# Fitting a nanobody to Na(+)-translocating NADH-quinone reductase subunit F

A phenylalanine on a helix of Na(+)-translocating NADH-quinone reductase subunit F offers a binder two things: an aromatic ring to lean on and a backbone to hydrogen-bond with. It marked the site for this series of nanobody mutants. All structures and binding outcomes here were computed, and none was measured.

Target: MGEKLTKQELHNLAMNIVGKQLEADGYEFLGVNSKLKTDPQFVALKSKVLHFVIVRAVSYPQDAQAYDPVLMNVIKEHADKFEAKTYYAGVGLGHGSDYGKPVLKDEDYTLVYKGLQEIL

Starting nanobody: EVQLVESGGGVVQPGGSLRLSCAASGFTLSSYVMYWYRQAAGIERELIARIFSGGELDYVDSVKGRFTISRDNSENTMYLQMNSLRAEDTGLYYCAKASLGELGLVNDIWGQGTLVTVSS

The two are predicted to dock like this:
């Protein structure tokens, strides 16, 4: 029986998924922060635009695109002072065959990630 | 020991030019995102220009084509060349260092400001 991923390990998995996509899309990372309960996870630059990226691991089948609007607006107000744009990156993660079970270490899992959502 | 010192402000007629300097000590200026701000009387401080650690330059629309930011790494100094000055450019001009911090970026070092007055 595989060991279930911890909250921190799920967060790190979500960050790796988002970070690899950002790197593939040509972003330059200015800062990376994997500590739980601190935001943003990425401060990244592309085409003269600073991106503050908030990553959340969300249990599939919950809606990974749904974010906390109060928190995201707090971050956006701060980011605006630096002429930076704020993004939410929701990563849906679930057990490979039974969504009532946790994601297990070294086993297949369900992944849903639809990219960055800008907070306007 | 860590500080930013602005200089080069003065009184100039509309259409004139000034060159501001921002000399850094106690840290390497080119390792950080550096900002120019200005503050007119009774108004909140506004970002006007920035230079990224990699050397890319960015300006707000109101100063594009009139202001040029540059950096001399051997003198650890940033400059703001201001051309075609207008009365609305009057204000106290600050440089600031941005560092990684809570909610993404923070301005942790500010200069004292240098006054620019545009009047006929």
């Amino acid at each position: 029986m595989g060991e279930k991923l911890t909250k921190q390990e799920l967060h790190n998995l979500a960050m790796n998924i988002v970070g690899k996509q950002l790197e593939a899309d040509g972003y330059e990372f200015l800062g990376v922060n994997s500590k739980l309960k601190t935001d943003p996870q990425f401060v990244a630059l592309k085409s003269k635009v600073l991106h503050f990226v908030i990553v959340r691991a969300v249990s599939y089948p919950q809606d990974a695109q749904a974010y906390d609007p109060v928190l995201m607006n707090v971050i956006k107000e701060h980011a605006d002072k630096f002429e930076a744009k704020t993004y939410y990156a929701g990563v849906g993660l679930g057990h490979g065959s039974d969504y009532g079970k946790p994601v297990l270490k070294d086993e297949d899992y369900t992944l849903v990630y639809k990219g960055l959502q800008e907070i306007l | 020991e860590v500080q930013l010192v602005e200089s080069g402000g003065g009184v100039v007629q509309p259409g004139g030019s000034l060159r501001l300097s921002c000399a850094a000590s106690g840290f390497t200026l080119s390792s950080y995102v550096m900002y120019w701000y200005r503050q007119a009387a009774g108004i909140e401080r506004e970002l006007i220009a920035r230079i990224f650690s990699g050397g890319e330059l960015d300006y707000v629309d109101s100063v594009k084509g009139r202001f040029t930011i540059s950096r001399d790494n051997s003198e650890n100094t940033m400059y703001l060349q201001m051309n075609s000055l207008r009365a609305e450019d009057t204000g106290l001009y600050y440089c600031a260092k941005a560092s990684l911090g809570e909610l993404g970026l923070v301005n942790d070092i500010w200069g004292q400001g240098t006054l620019v007055t545009v009047s006929s």

Numbering runs sequentially along each chain, without an antibody scheme. Initially, binder residues Y35, L47, R50, L105 and N107 surrounded that phenylalanine, target F82, while CDR2 and CDR3 also reached neighbouring strands and loops. This design was the first lead.

## 1. R50Y

Per the model, binding after R50Y fell far below the current lead. The CDR2 arginine had hydrogen-bonded to the backbone of target F82 and E83. The mutant could not be placed reliably, perhaps because tyrosine cannot replace arginine's several hydrogen-bond donors.

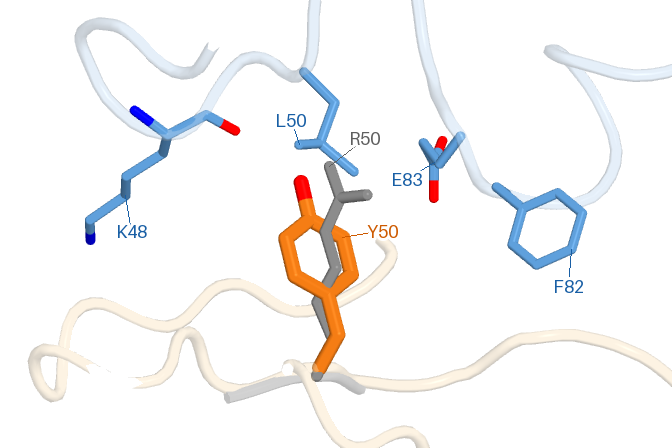
R50Y overlaid on the earlier pose, with the old side chain gray, the new one orange, and target K48, L50, F82 and E83 blue. Throughout, dashed lines are the polar contacts of just the one model drawn; the discussion ignores those that don't recur across predictions.

## 2. R50Y and L103W

Engineered into the current lead, R50Y and L103W loosened predicted binding. In CDR3, L103 had rested against target H78 and made a backbone-to-backbone hydrogen bond with target D39. The loss was smaller than with R50Y alone, but no dependable structure emerged to explain why.

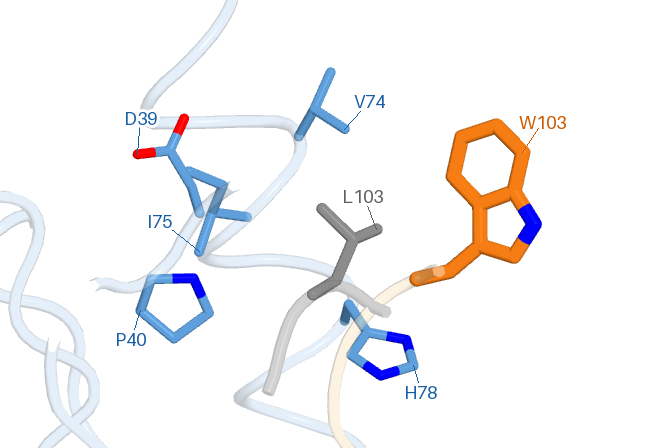
L103W overlaid on the earlier pose, near target D39, P40 and H78.

## 3. G54K

The computed effect of G54K was better target engagement than the current lead. The CDR2 glycine had made no lasting contact, whereas lysine lay against target E28. Opposite charges probably helped, although no salt bridge appeared. G54K was carried forward.

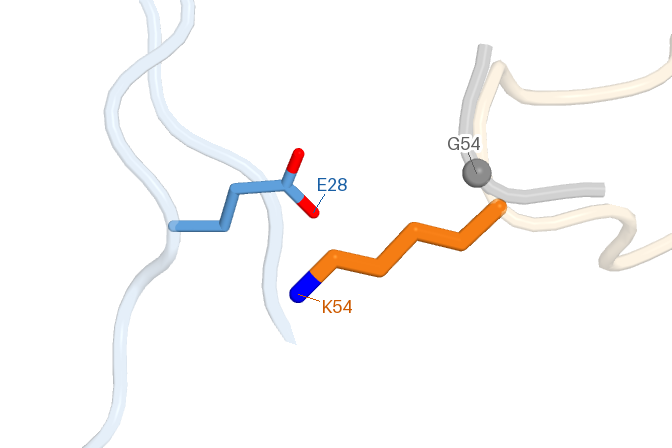
G54K beside target E28.

## 4. S53R

Carrying S53R, the modelled complex appeared far more stable than the current lead. The CDR2 serine had only grazed target E28. Arginine formed a salt bridge with it, hydrogen-bonded to the backbone of target F29 and packed against target L30, apparently using both its charged tip and its long stem. S53R joined the lead.

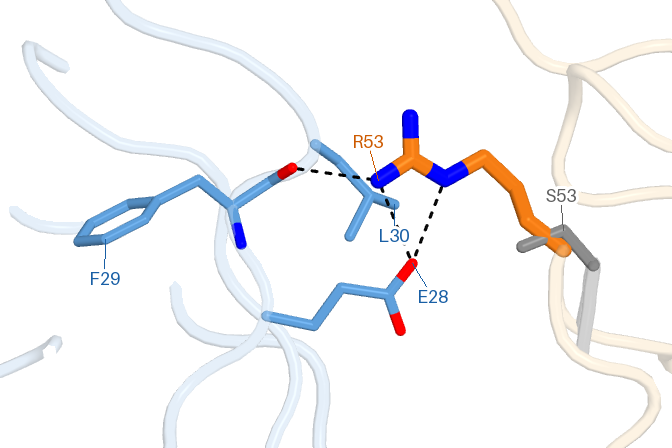
S53R with target E28, F29 and L30.

## 5. L100I and L105D

Predicted binding after L100I and L105D dropped sharply from the current lead. Both sit in CDR3, where L100 had covered target L30, G31 and V43, and L105 had met target V43, F52 and F82. The mutant's placement was uncertain. Burying a charge is a plausible cause, but this pair did not separate the edits.

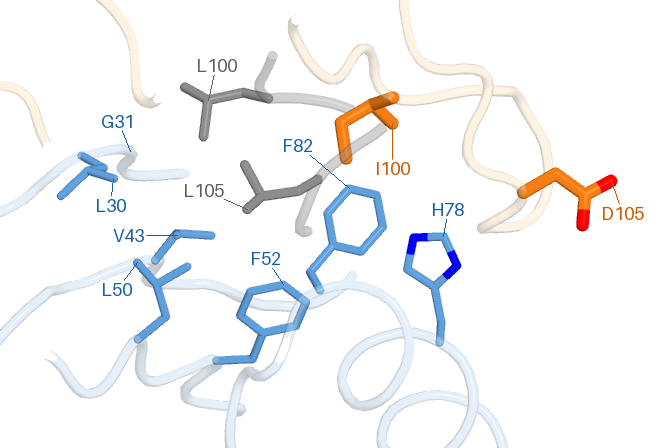
L100I and L105D overlaid on the earlier pose, near target L30, V43, F52 and F82.

## 6. V33I

Built into the current lead, V33I preserved predicted binding. The CDR1 valine had brushed target L30, and the larger isoleucine settled against target L30 and L50. The extra hydrophobic contact brought no clear benefit, so valine stayed.

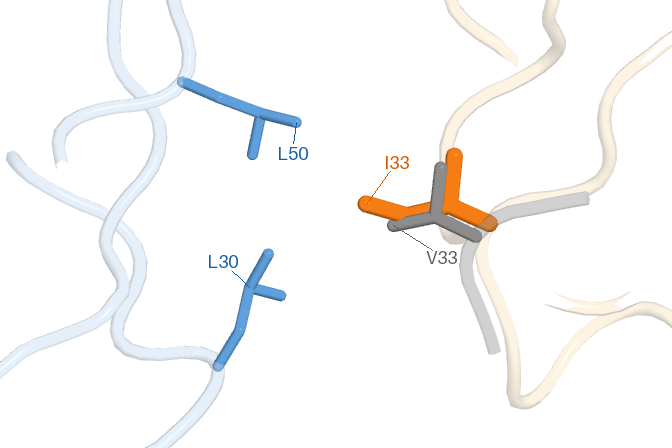
V33I with target L30 and L50.

## 7. R50H

With R50H, modelled engagement was greatly reduced relative to the current lead. Histidine kept no steady contact, probably being too short to reach the backbone of target F82 and E83. Elsewhere, binder L57 lost its hydrogen bond to target K48, and binder L105 lost contact with target V43.

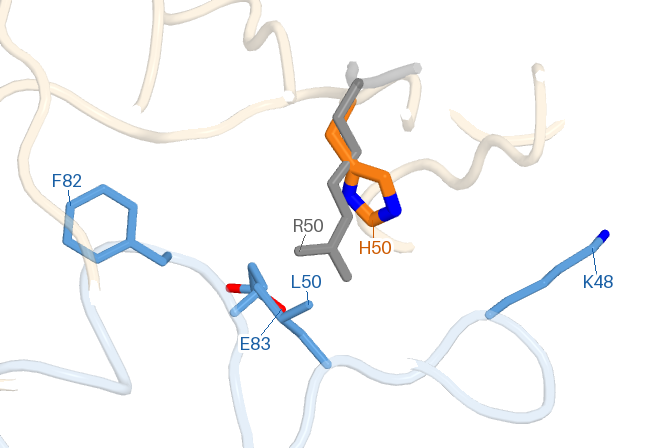
R50H with target K48, L50, F82 and E83.

## 8. L57Y and L103N

With L57Y and L103N, the predicted complex looked less stable than the current lead. In CDR2, tyrosine kept position 57's backbone hydrogen bond to target K48. Asparagine still touched target H78 and gained a backbone hydrogen bond to it, but the bond to target D39 disappeared. That exchange may have been costly, though neither edit was tested alone.

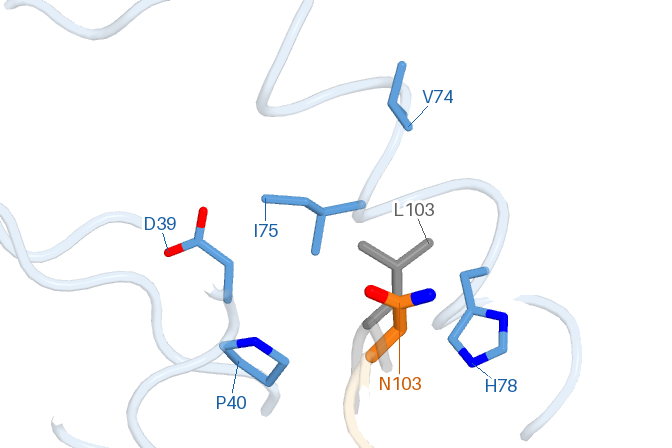
L103N with target D39, P40 and H78.

## 9. G104F

According to the model, G104F sent binding far below the current lead. This CDR3 glycine had skimmed target D39, P40, V43 and F52. No convincing arrangement was found with phenylalanine, suggesting too little room for a ring, even among largely hydrophobic neighbours.

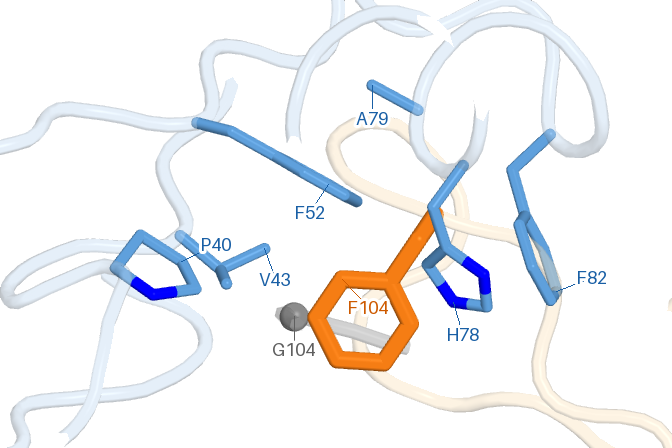
G104F overlaid on the earlier pose, near target P40, V43, F52 and F82.

## 10. L103D

Introduced into the current lead, L103D greatly weakened predicted binding. Leucine had lain against target H78 while its backbone bonded to target D39. The mutant's geometry was unresolved, but aspartate offers less packing surface and might be repelled by that nearby acid.

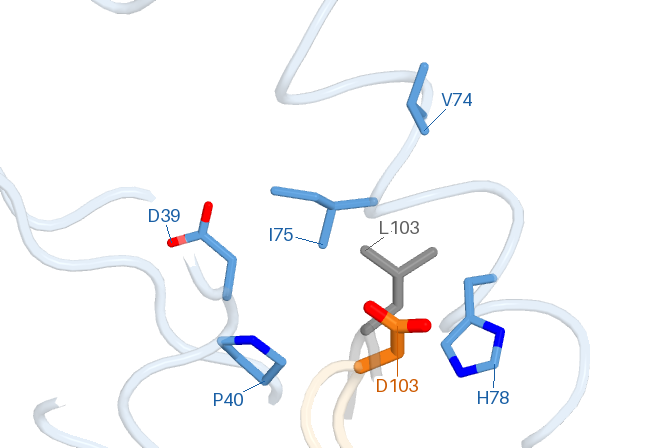
L103D with target D39, I75 and H78.

## 11. L57T and L100V

Together, L57T and L100V improved computed engagement over the current lead. Threonine retained the backbone hydrogen bond to target K48, while valine stayed against target L30 and G31 but no longer reached V43. These contacts do not explain the gain, and neither edit can be credited alone. Both were carried forward.

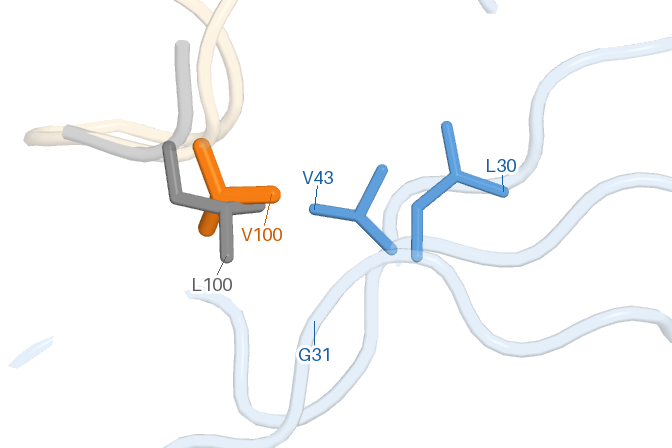
L100V with target L30, G31 and V43.

## 12. L105D

Carrying L105D, the modelled complex appeared far less stable than the current lead. Leucine had nestled among target V43, F52 and F82, with its backbone bonded to target H78. Aspartate gave no trustworthy pose, probably because this oily patch cannot compensate a charge for losing its water. This edit alone could therefore account for mutant 5.

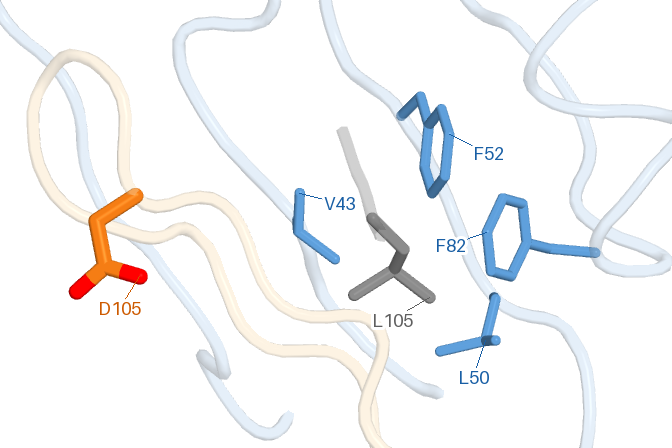
L105D overlaid on the earlier pose, near target V43, L50, F52 and F82.

## 13. Y35F

Per the model, binding after Y35F moved down from the current lead. The CDR1 ring still leaned on target F82, but removing the hydroxyl removed the hydrogen bond to that residue's backbone. A new contact between binder D58 and target K48 apparently did not make up for it.

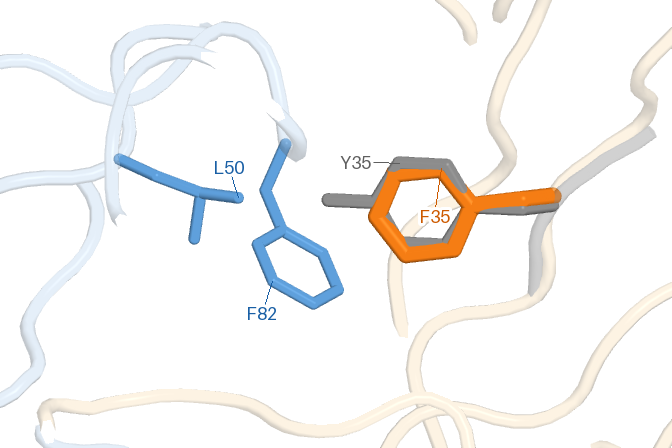
Y35F with target L50 and F82.

## 14. D58L and L103K

Added to the current lead, D58L and L103K loosened predicted binding severely. CDR2 position 58 only grazed target K48 before and after. Lysine at 103 still met target H78 but lost the backbone bond to target D39, and binder R50 lost a hydrogen bond it had been making to the target's K48 backbone. Those losses may explain the drop, though either edit could be responsible.

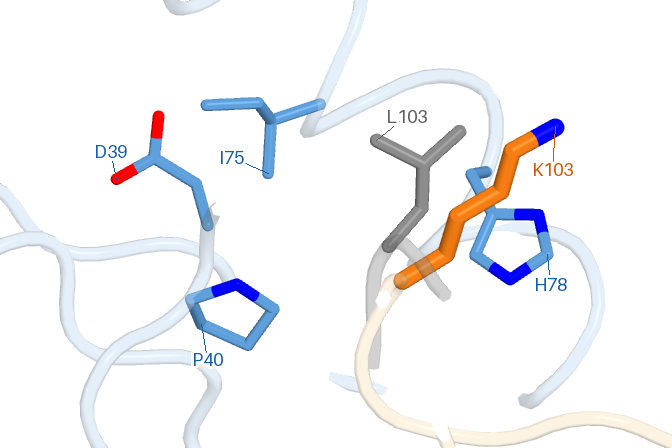
L103K with target D39, P40, I75 and H78.

## 15. G104S

The predicted effect of G104S was much poorer engagement than the current lead. Glycine had lightly touched target D39, P40, V43 and F52, and even a small serine left the binding mode uncertain. Together with G104F, this suggests that the loop needs glycine's minimal size or its unusual backbone freedom.

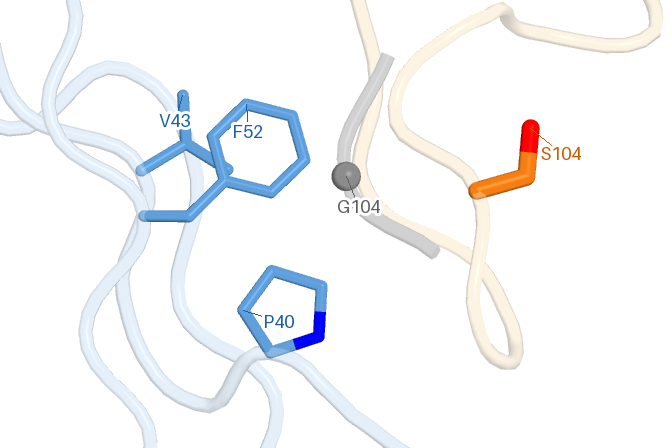
G104S overlaid on the earlier pose, near target P40, V43 and F52.

## 16. K54R

With K54R, the computed complex appeared about as stable as the current lead. Arginine kept the contact with target E28 and added a salt bridge. Since binder R53 already paired with that glutamate, a second bridge may have had little to offer. Lysine stayed.

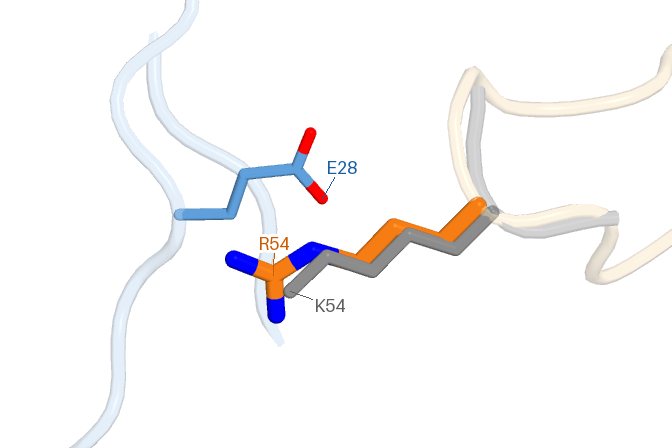
K54R beside target E28.

## What this target wants from a binder

The best design was mutant 11, which combined S53R, G54K, L57T and L100V and was predicted to bind far better than the start.

Final nanobody: EVQLVESGGGVVQPGGSLRLSCAASGFTLSSYVMYWYRQAAGIERELIARIFRKGETDYVDSVKGRFTISRDNSENTMYLQMNSLRAEDTGLYYCAKASVGELGLVNDIWGQGTLVTVSS

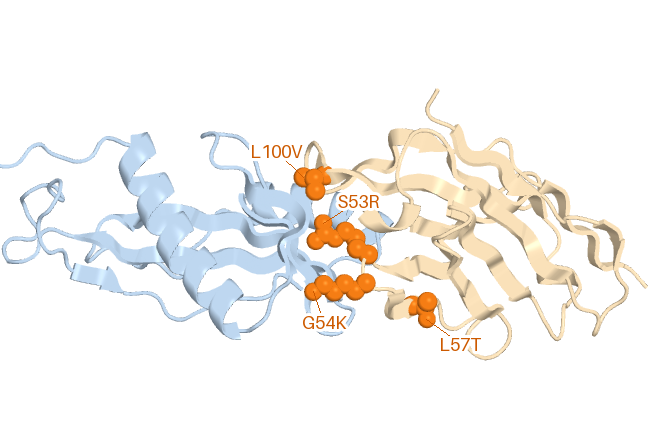
The final complex, with the target pale blue, the binder pale orange and the side chains that differ from the start as orange spheres.

The predictions favor hydrogen-bond donors aimed at the target backbone around F82 and E83, supplied by tyrosine at binder position 35 and arginine at 50. Near target E28 they favor long, positive side chains: arginine at binder position 53, and lysine or arginine at 54.

In CDR3, they favor leucine at 103 against target H78, with its backbone bonded to target D39, then glycine at 104 and leucine at 105 among target V43, F52 and F82. Threonine at binder position 57 and valine at 100 were favored as a pair.

On the binder, the models argue against acids at 103 or 105, a side chain at 104, tyrosine or histidine at 50, and loss of the hydroxyl at 35.